# Shaping a minibinder against cytochrome c

A phenylalanine sits on a helical face of cytochrome c, its aromatic ring set in a patch that also holds alanines, leucines, glutamates and a lysine. This patch is the site for a 92-residue minibinder.

Target sequence: MVKFTNVLLSAYVAFGCFAPPLLADATMGADIFKKEMRTVCGFSGNVMAKKHTQNEWQHFYEAGTLKAEMLLLCPDAKPLTDASLKHLYDFLYHFASDSGNTALCY

Starting binder sequence: SREAERAAARVVELIEREEDPGLKLIARLQKRVRAAKIGGKIYINIELREAISERDGERAARALARLLKREMPEAKKVVVVAEGNNVAIILQ

Folding the sequences together gives this model.
């Protein structure tokens, strides 16, 4: 399946609180961040996602250092399950600094 | 990176010298060490042969953070997460 983030770079504009259909993989992670992390971190999931490129987020996930990086960025975060971590990774990757996507509603 | 690899080797050496039971556990279970430098920070993962309990992980992480802050004062921040089959370390 073609990654929609690459196809949408030139003309894609976030439309307030509407999530485009092409972001379904990231929706669960966005919701987890909003419900469990946004308040204790003091910033939105979009702010965290923009801290790294897609390649950097992918490296953290694959190398087993993503939880540690998220704790560095948000020291007050609660422990994350592995299932939540995968969803959060999908969100952070999709909205990374070089993705061309912005998570305005999260 | 050569710097990240040297830091990882130093971390493993420090762990192996310690008497702390949590650190002895990490040394005994150590399977593979990976290191990288990203954005000026050093990231280290020690993969373990088997998963450790939440209690053992918490104890090992605290002991390791304390050890690294003492023995590697050039690192301004140390983050350690020890869960399941992984010990993740960030040196900043």
């Amino acid at each position: 399946m073609v990654k929609f983030t690459n196809v949408l770079l030139s003309a894609y504009v976030a439309f307030g609180c509407f999530a485009p259909p092409l972001l379904a993989d990231a929706t669960m992670g966005a919701d987890i961040f909003k419900k469990e992390m946004r308040t204790v971190c003091g910033f939105s999931g979009n702010v965290m996602a923009k801290k790294h490129t897609q390649n950097e987020w992918q490296h953290f996930y694959e190398a087993g250092t993503l939880k540690a990086e998220m704790l560095l960025l948000c020291p007050d975060a609660k422990p994350l399950t592995d299932a939540s971590l995968k969803h959060l990774y999908d969100f952070l990757y999709h909205f990374a600094s070089d993705s061309g996507n912005t998570a305005l509603c999260y | 990176s050569r710097e990240a690899e040297r830091a990882a080797a130093r971390v493993v050496e420090l762990i192996e010298r310690e008497e702390d039971p949590g650190l002895k556990l990490i040394a005994r279970l150590q399977k593979r060490v990976r290191a990288a430098k990203i954005g000026g920070k050093i990231y280290i993962n020690i993969e373990l042969r088997e998963a450790i309990s939440e209690r053992d992980g918490e104890r090992a992480a605290r002991a390791l953070a304390r050890l690294l802050k003492r023995e590697m004062p050039e690192a301004k921040k140390v983050v350690v997460v020890a869960e399941g089959n992984n010990v993740a370390i960030i040196l900043q």

The binder lays its β-strands across the target's Phe60 and the stretch that follows, out to Leu72. Every structure and every effect on binding described here comes from a model's prediction and assessment of the interface, not from measurement. All mutations are in the binder, and each variant is built on the running best, initially the starting design, and compared with it.

## V79A

Problem: What happens when Val79 on strand 3 shrinks to alanine?

Solution: Predicted affinity is far lower. Val79 rests against the target's Ala68 and Leu72, whereas the alanine variant cannot be placed with confidence. With its present neighbours, position 79 may need valine's reach to meet the helix.

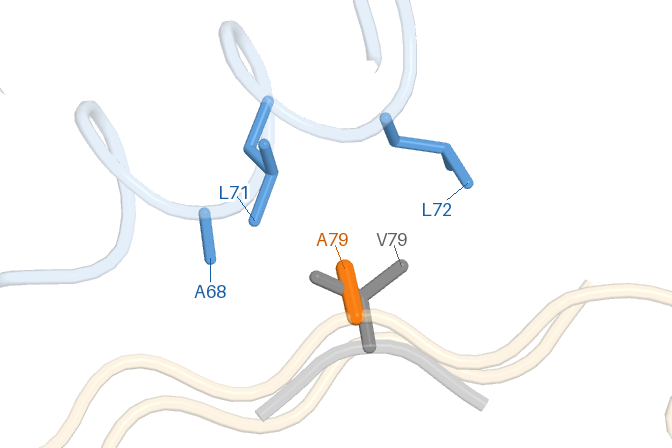
V79A beside target Ala68, Leu71 and Leu72, with the old side chain gray, the new one orange and target residues blue. These views use one predicted model apiece and draw its polar contacts as dashes; the description keeps to bonds found in a majority of the models.

## R34Y

Problem: How does tyrosine fare in place of Arg34 on strand 1?

Solution: By the model, this variant is much less likely to bind. Arginine lies against the target's Ala63, while tyrosine finds no lasting contact. The rigid ring may fit poorly, or the positive charge may matter.

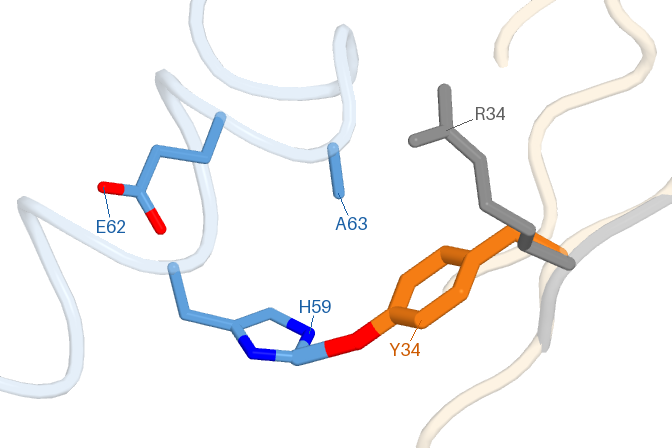
R34Y with target His59, Glu62 and Ala63.

## I90V

Problem: Valine is one carbon smaller than Ile90 on strand 4. Does the difference matter?

Solution: Predicted affinity is higher, and I90V enters the running best. Isoleucine touches the target's Ala68, Glu69 and Leu72, of which valine keeps only Ala68. Less bulk may let the sheet settle more comfortably against the helix.

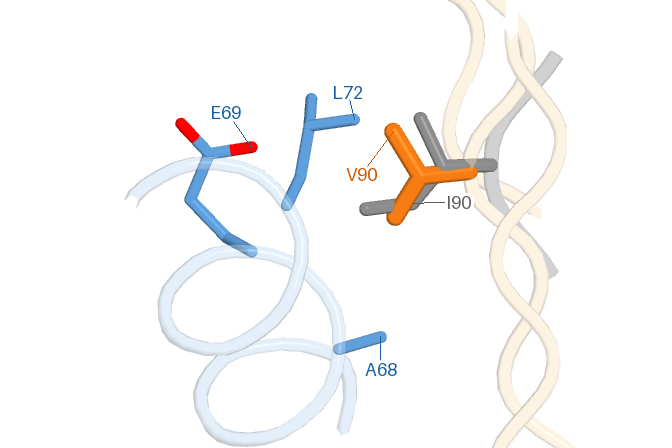
I90V with target Ala68, Glu69 and Leu72.

## A36Y/I38H/A88D

Problem: What follows from putting tyrosine and histidine on strand 1 and aspartate on strand 4?

Solution: The model finds binding far less likely and offers no reliable arrangement. Beforehand, Ala36 grazes target His59, Ile38 nestles against target Glu56, His59 and Phe60, and Ala88 meets target Thr65. Crowding, lost nonpolar packing or a buried charge could each be responsible.

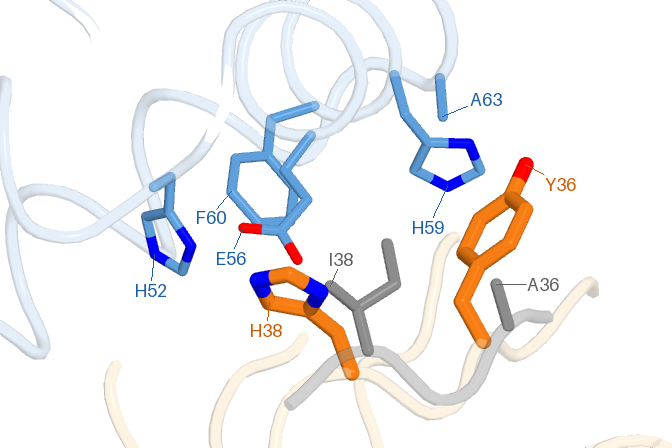
I38H and A36Y laid onto the earlier design's pose, near target Glu56, His59 and Phe60.

## A88G

Problem: What is the effect of removing the methyl group of Ala88 on strand 4?

Solution: It lowers predicted affinity. Alanine sits against the target's Thr65, while glycine only brushes Gly64, Thr65 and Ala68 on that surface. In this setting the methyl probably supplies useful packing or steadies the strand.

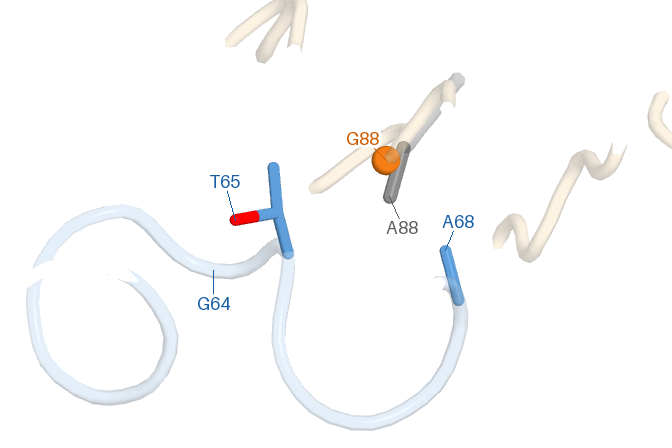
A88G with target Gly64, Thr65 and Ala68.

## Y43E

Problem: How does the design respond when Tyr43 on strand 2 becomes glutamate?

Solution: Predicted affinity falls sharply, and the binder's placement becomes uncertain. Tyrosine lies against the target's Phe60, Thr65 and Glu69 and hydrogen-bonds to the last. Glutamate gives up the ring and would bring a negative charge near that acid, both plausible costs.

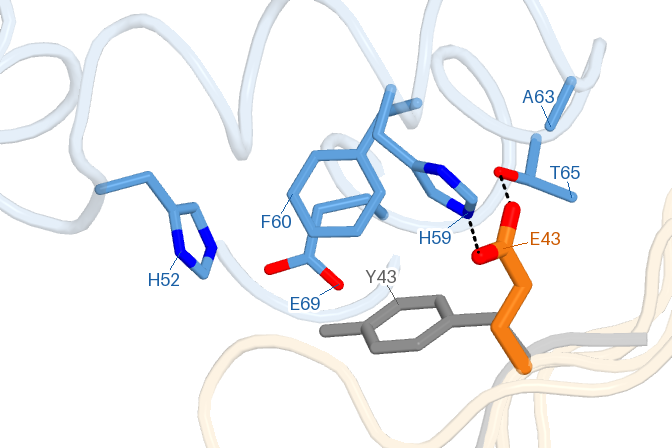
Y43E with target Phe60, Thr65 and Glu69.

## E83S

Problem: What comes of exchanging Glu83 on strand 3 for a small, neutral serine?

Solution: The variant is more likely to bind, by the model, so E83S joins I90V in the running best. Glutamate's packing and salt bridge with the target's Lys67 give way to a hydrogen bond. Serine may suit the spot because it engages the lysine without repelling the target's nearby Asp82.

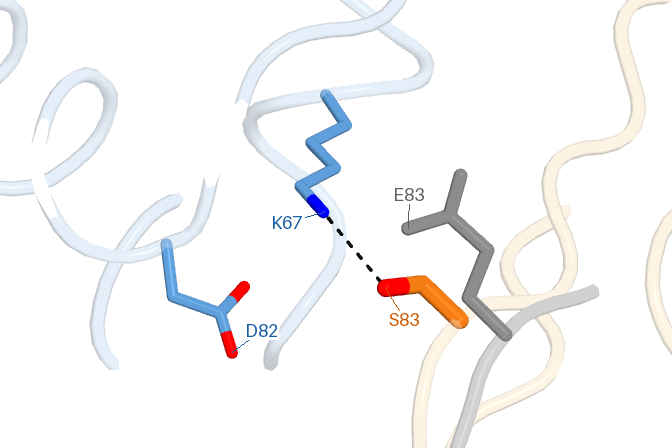
E83S with target Lys67 and Asp82.

## A36L

Problem: What does a larger nonpolar side chain, leucine, do at Ala36 on strand 1?

Solution: Modelled affinity is much lower. Both residues only skim the target's His59, so the contacts do not explain the loss.

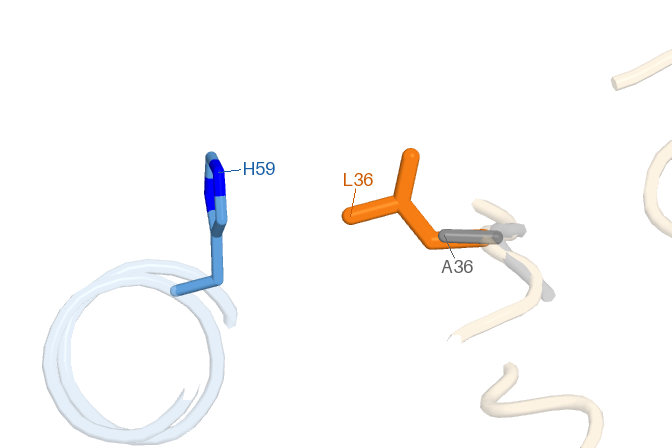
A36L beside target His59.

## E16R/S83E/A88G

Problem: How does a charge reversal on helix 1 combine with glutamate at 83 and glycine at 88?

Solution: Together they make binding less likely in the model. Position 16 has no stable target contact either way. Glu83 regains the salt bridge to target Lys67 but lies near the like charge of target Asp82. Gly88 loosens the contact with target Thr65, while Asn45 gains packing against target Ala63. The result agrees with the earlier single comparisons at 83 and 88, though the share of E16R is unknown.

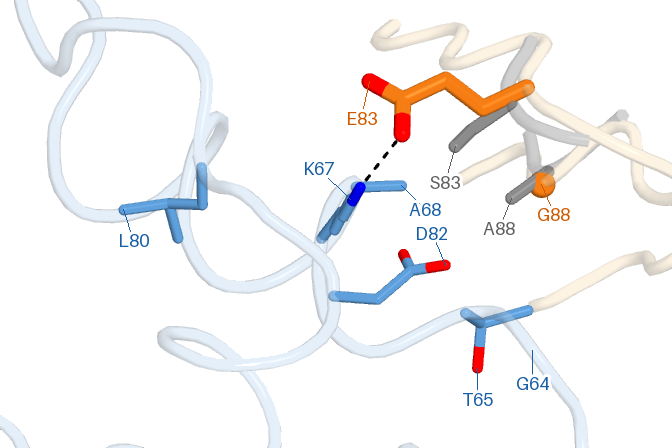
S83E and A88G with target Thr65, Lys67 and Asp82.

## K77F

Problem: What happens when the loop residue Lys77 turns into phenylalanine?

Solution: A large drop in predicted affinity follows. Either side chain leans on the target's Leu72, so the contacts leave the cause open. This loop may prefer a flexible, positively charged residue.

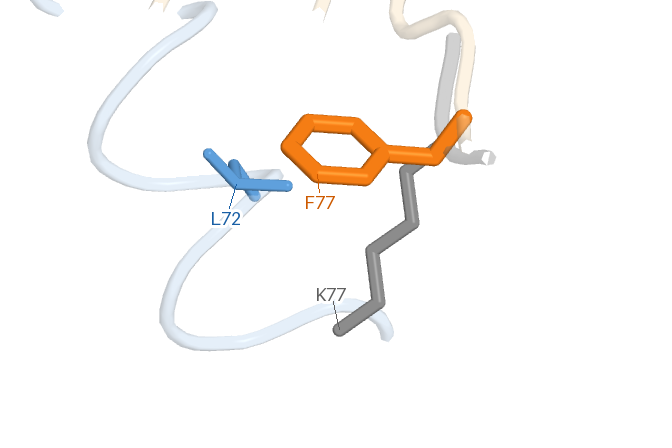
K77F beside target Leu72.

## R55E

Problem: Does reversing the charge of Arg55 on helix 3 make a difference?

Solution: Predicted affinity is essentially unchanged, and Arg55 stays. Neither residue makes a persistent contact with the target, which probably accounts for the tolerance.

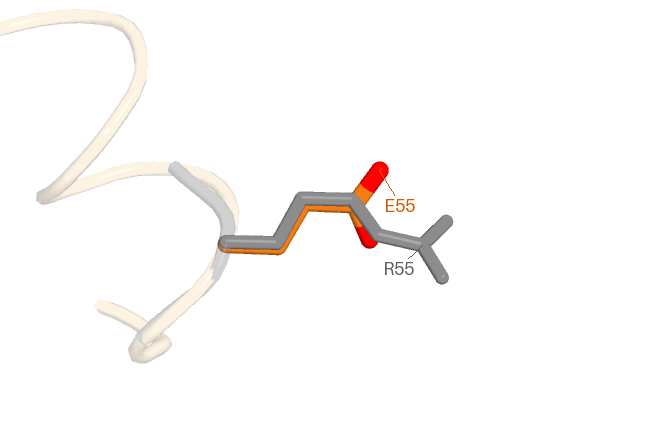
R55E, with no target residue close enough to be drawn.

## A88F

Problem: How does an aromatic ring fare in place of Ala88 on strand 4?

Solution: Binding becomes far less likely, according to the model, and no dependable complex emerges. Alanine already reaches the target's Thr65, so there is probably no room for phenylalanine.

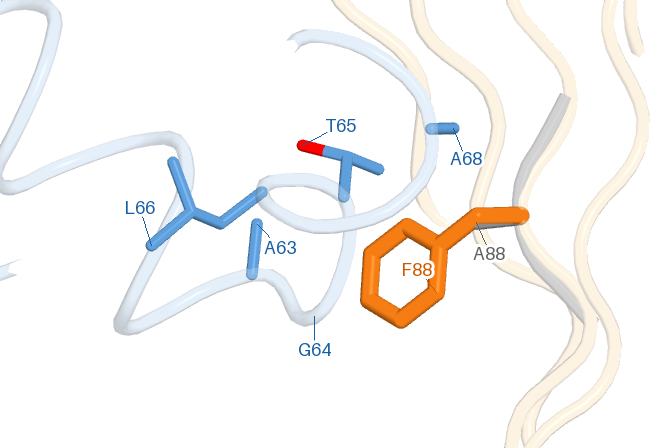
A88F laid onto the earlier design's pose, near target Gly64, Thr65 and Ala68.

## V79A/A88G/V90A

Problem: What if three side chains on strands 3 and 4 shrink at once?

Solution: Predicted affinity rises, and all three mutations pass into the running best. Ala79 lets go of target Ala68 but keeps Leu71 and Leu72, and Ala90 now reaches target Leu72 as well as Ala68. Gly88 leaves target Thr65 and only grazes Gly64 and Ala68. Elsewhere, binder Val81 shifts from target Ala68 to Leu71, and binder Asn45 gains packing against target Ala63 and a hydrogen bond to the backbone of target Gly64.

V79A and A88G each lower predicted affinity alone in earlier backgrounds. Trimming the face evenly may allow the whole sheet to reseat, where a lone cut at 79 or 88 leaves a gap. No single mutation can take the credit.

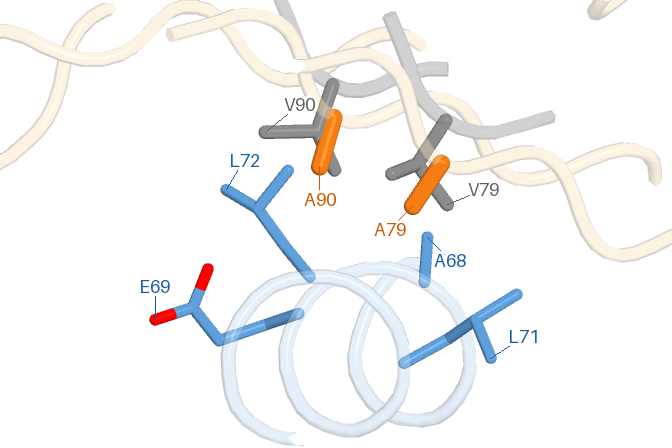
V79A and V90A with target Ala68, Glu69, Leu71 and Leu72.

## K77R

Problem: How does arginine compare with lysine at loop position 77?

Solution: The two are about equally likely to bind, by the model, and Lys77 remains. Arginine keeps the packing against the target's Leu72 and adds a hydrogen bond to its backbone, which may merely replace a bond to water.

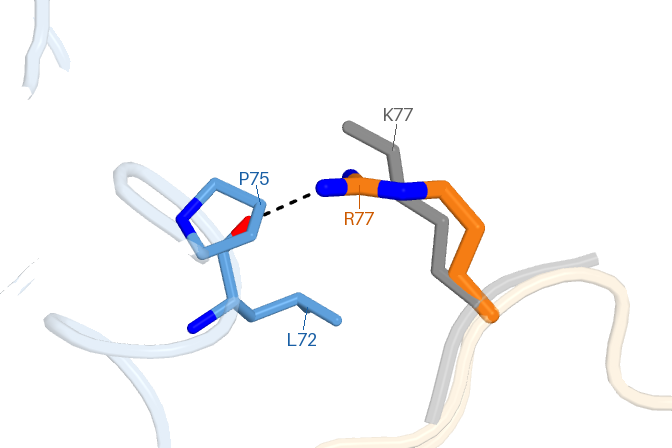
K77R with target Leu72 and Pro75.

## Y43H/A79V/V81L

Problem: What results from histidine at 43 on strand 2, with larger side chains at 79 and 81 on strand 3?

Solution: Computed affinity is far lower, and the model cannot settle on a placement. In the running best, Tyr43 engages target Phe60, Thr65 and Glu69, while Ala79 and Val81 together cover target Lys67, Leu71 and Leu72. Histidine may be too short for tyrosine's hydrogen bond, and added bulk may lift the sheet, but these effects cannot be separated.

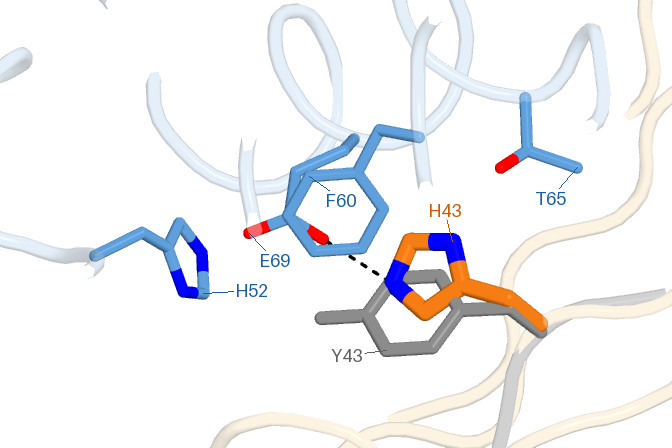
Y43H with target His52, Phe60, Thr65 and Glu69.

## G39S

Problem: What changes when the loop residue Gly39 gains a serine side chain?

Solution: Predicted affinity holds about level, so Gly39 is kept. Glycine has no regular partner on the target, whereas serine hydrogen-bonds to the target's Glu56. Competition from water may leave that bond worth little.

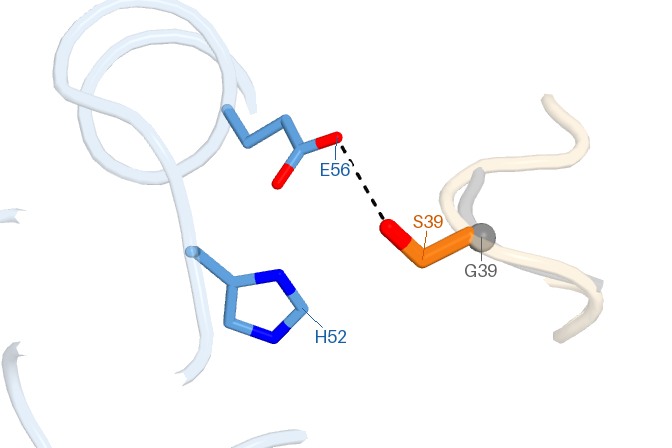
G39S with target His52 and Glu56.

## V78F/A79V/A90V

Problem: How does phenylalanine at 78 on strand 3 fare alongside valines at 79 and 90?

Solution: The model rates this variant less likely to bind. Position 78 loses its faint touch on the target's Leu72, and position 90 loses its packing there. Val79 regains target Ala68, and binder Val81 moves from target Leu71 back to Ala68. This suggests a partial return to the earlier seating, although Phe78 may carry its own cost.

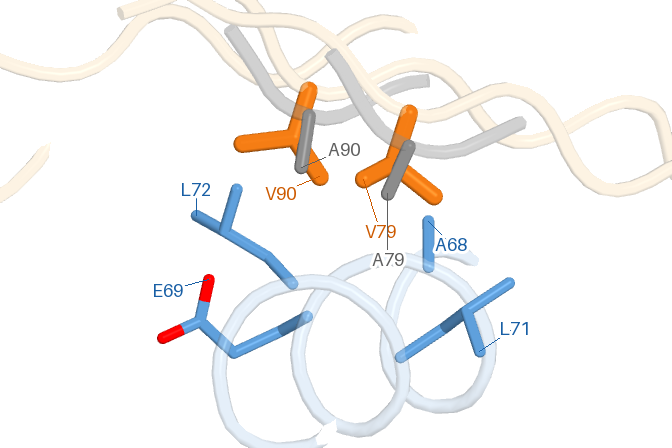
A79V and A90V with target Ala68, Glu69, Leu71 and Leu72.

## R34I/I44N/N45L

Problem: On strands 1 and 2, what if positions 34 and 45 become nonpolar while 44 becomes polar?

Solution: Predicted affinity drops steeply, with no trustworthy pose to inspect. Beforehand, Arg34 lightly touches target Glu62 and Ala63, Ile44 brushes target Thr65, and Asn45 hydrogen-bonds to the backbone of target Ala63 and Gly64. Leucine cannot form those bonds, a plausible cause, though either other mutation could contribute.

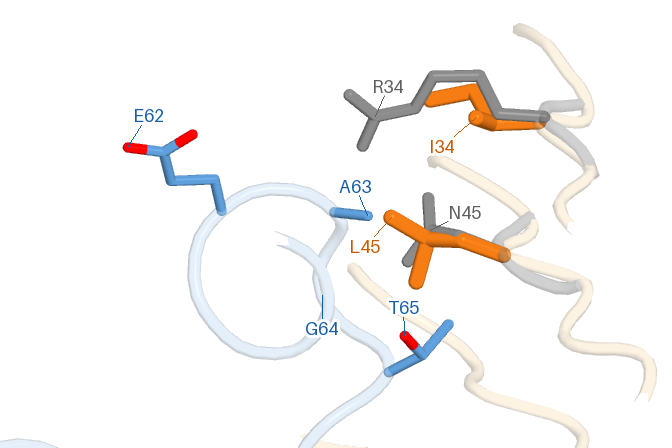
N45L and R34I laid onto the earlier design's pose, near target Glu62, Ala63, Gly64 and Thr65.

## R34K

Problem: What does lysine do in place of Arg34 on strand 1?

Solution: It leaves modelled affinity much the same, and Arg34 is retained. Arginine's light contacts with the target's Glu62 and Ala63 disappear. Since tyrosine also lacks contact here yet fares far worse, charge or flexibility may matter more than touching the target.

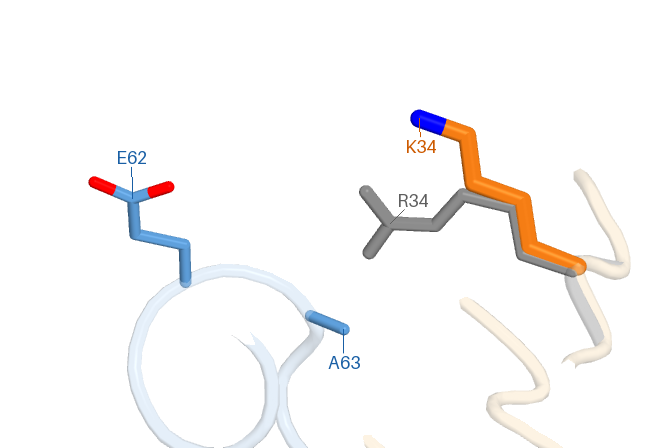
R34K with target Glu62 and Ala63.

## The overall best: V79A/E83S/A88G/I90A

The best design carries four mutations relative to the start. Its predicted affinity is far higher, and the model is confident of its interface.

Final binder sequence: SREAERAAARVVELIEREEDPGLKLIARLQKRVRAAKIGGKIYINIELREAISERDGERAARALARLLKREMPEAKKVAVVASGNNVGIALQ

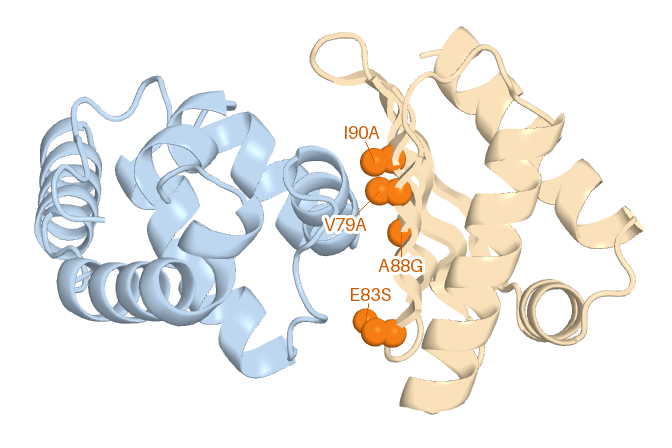
The whole final complex, with the target pale blue, the binder pale orange and side chains that differ from the start as orange spheres.

## What this target wants from a binder

The predictions favor a sheet anchored by Tyr43, whose ring meets target Phe60 and whose hydroxyl can bond to target Glu69. Around it, nonpolar Ile38 covers target His59 and Phe60, Lys41 forms a salt bridge with target Glu69, and the amide of Asn45 bonds to the target backbone at Ala63 and Gly64. Those three roles rest mainly on modelled contacts, since none is tested alone.

Opposite the target's Ala68, Leu71 and Leu72, the predictions favor a low, flat surface, with Ala79, Gly88 and Ala90 adopted as a set beside Val81. They prefer neutral serine to glutamate at 83, facing target Lys67, and flexible, positively charged side chains at 34 and 77.

They disfavor aromatic rings at 34, 77 and 88, extra bulk at 36, an acid at 43, and trimming 79 or 88 in isolation. Extra hydrogen bonds from the loops bring no clear predicted gain, so the fit of the whole sheet appears to count for more than added contacts.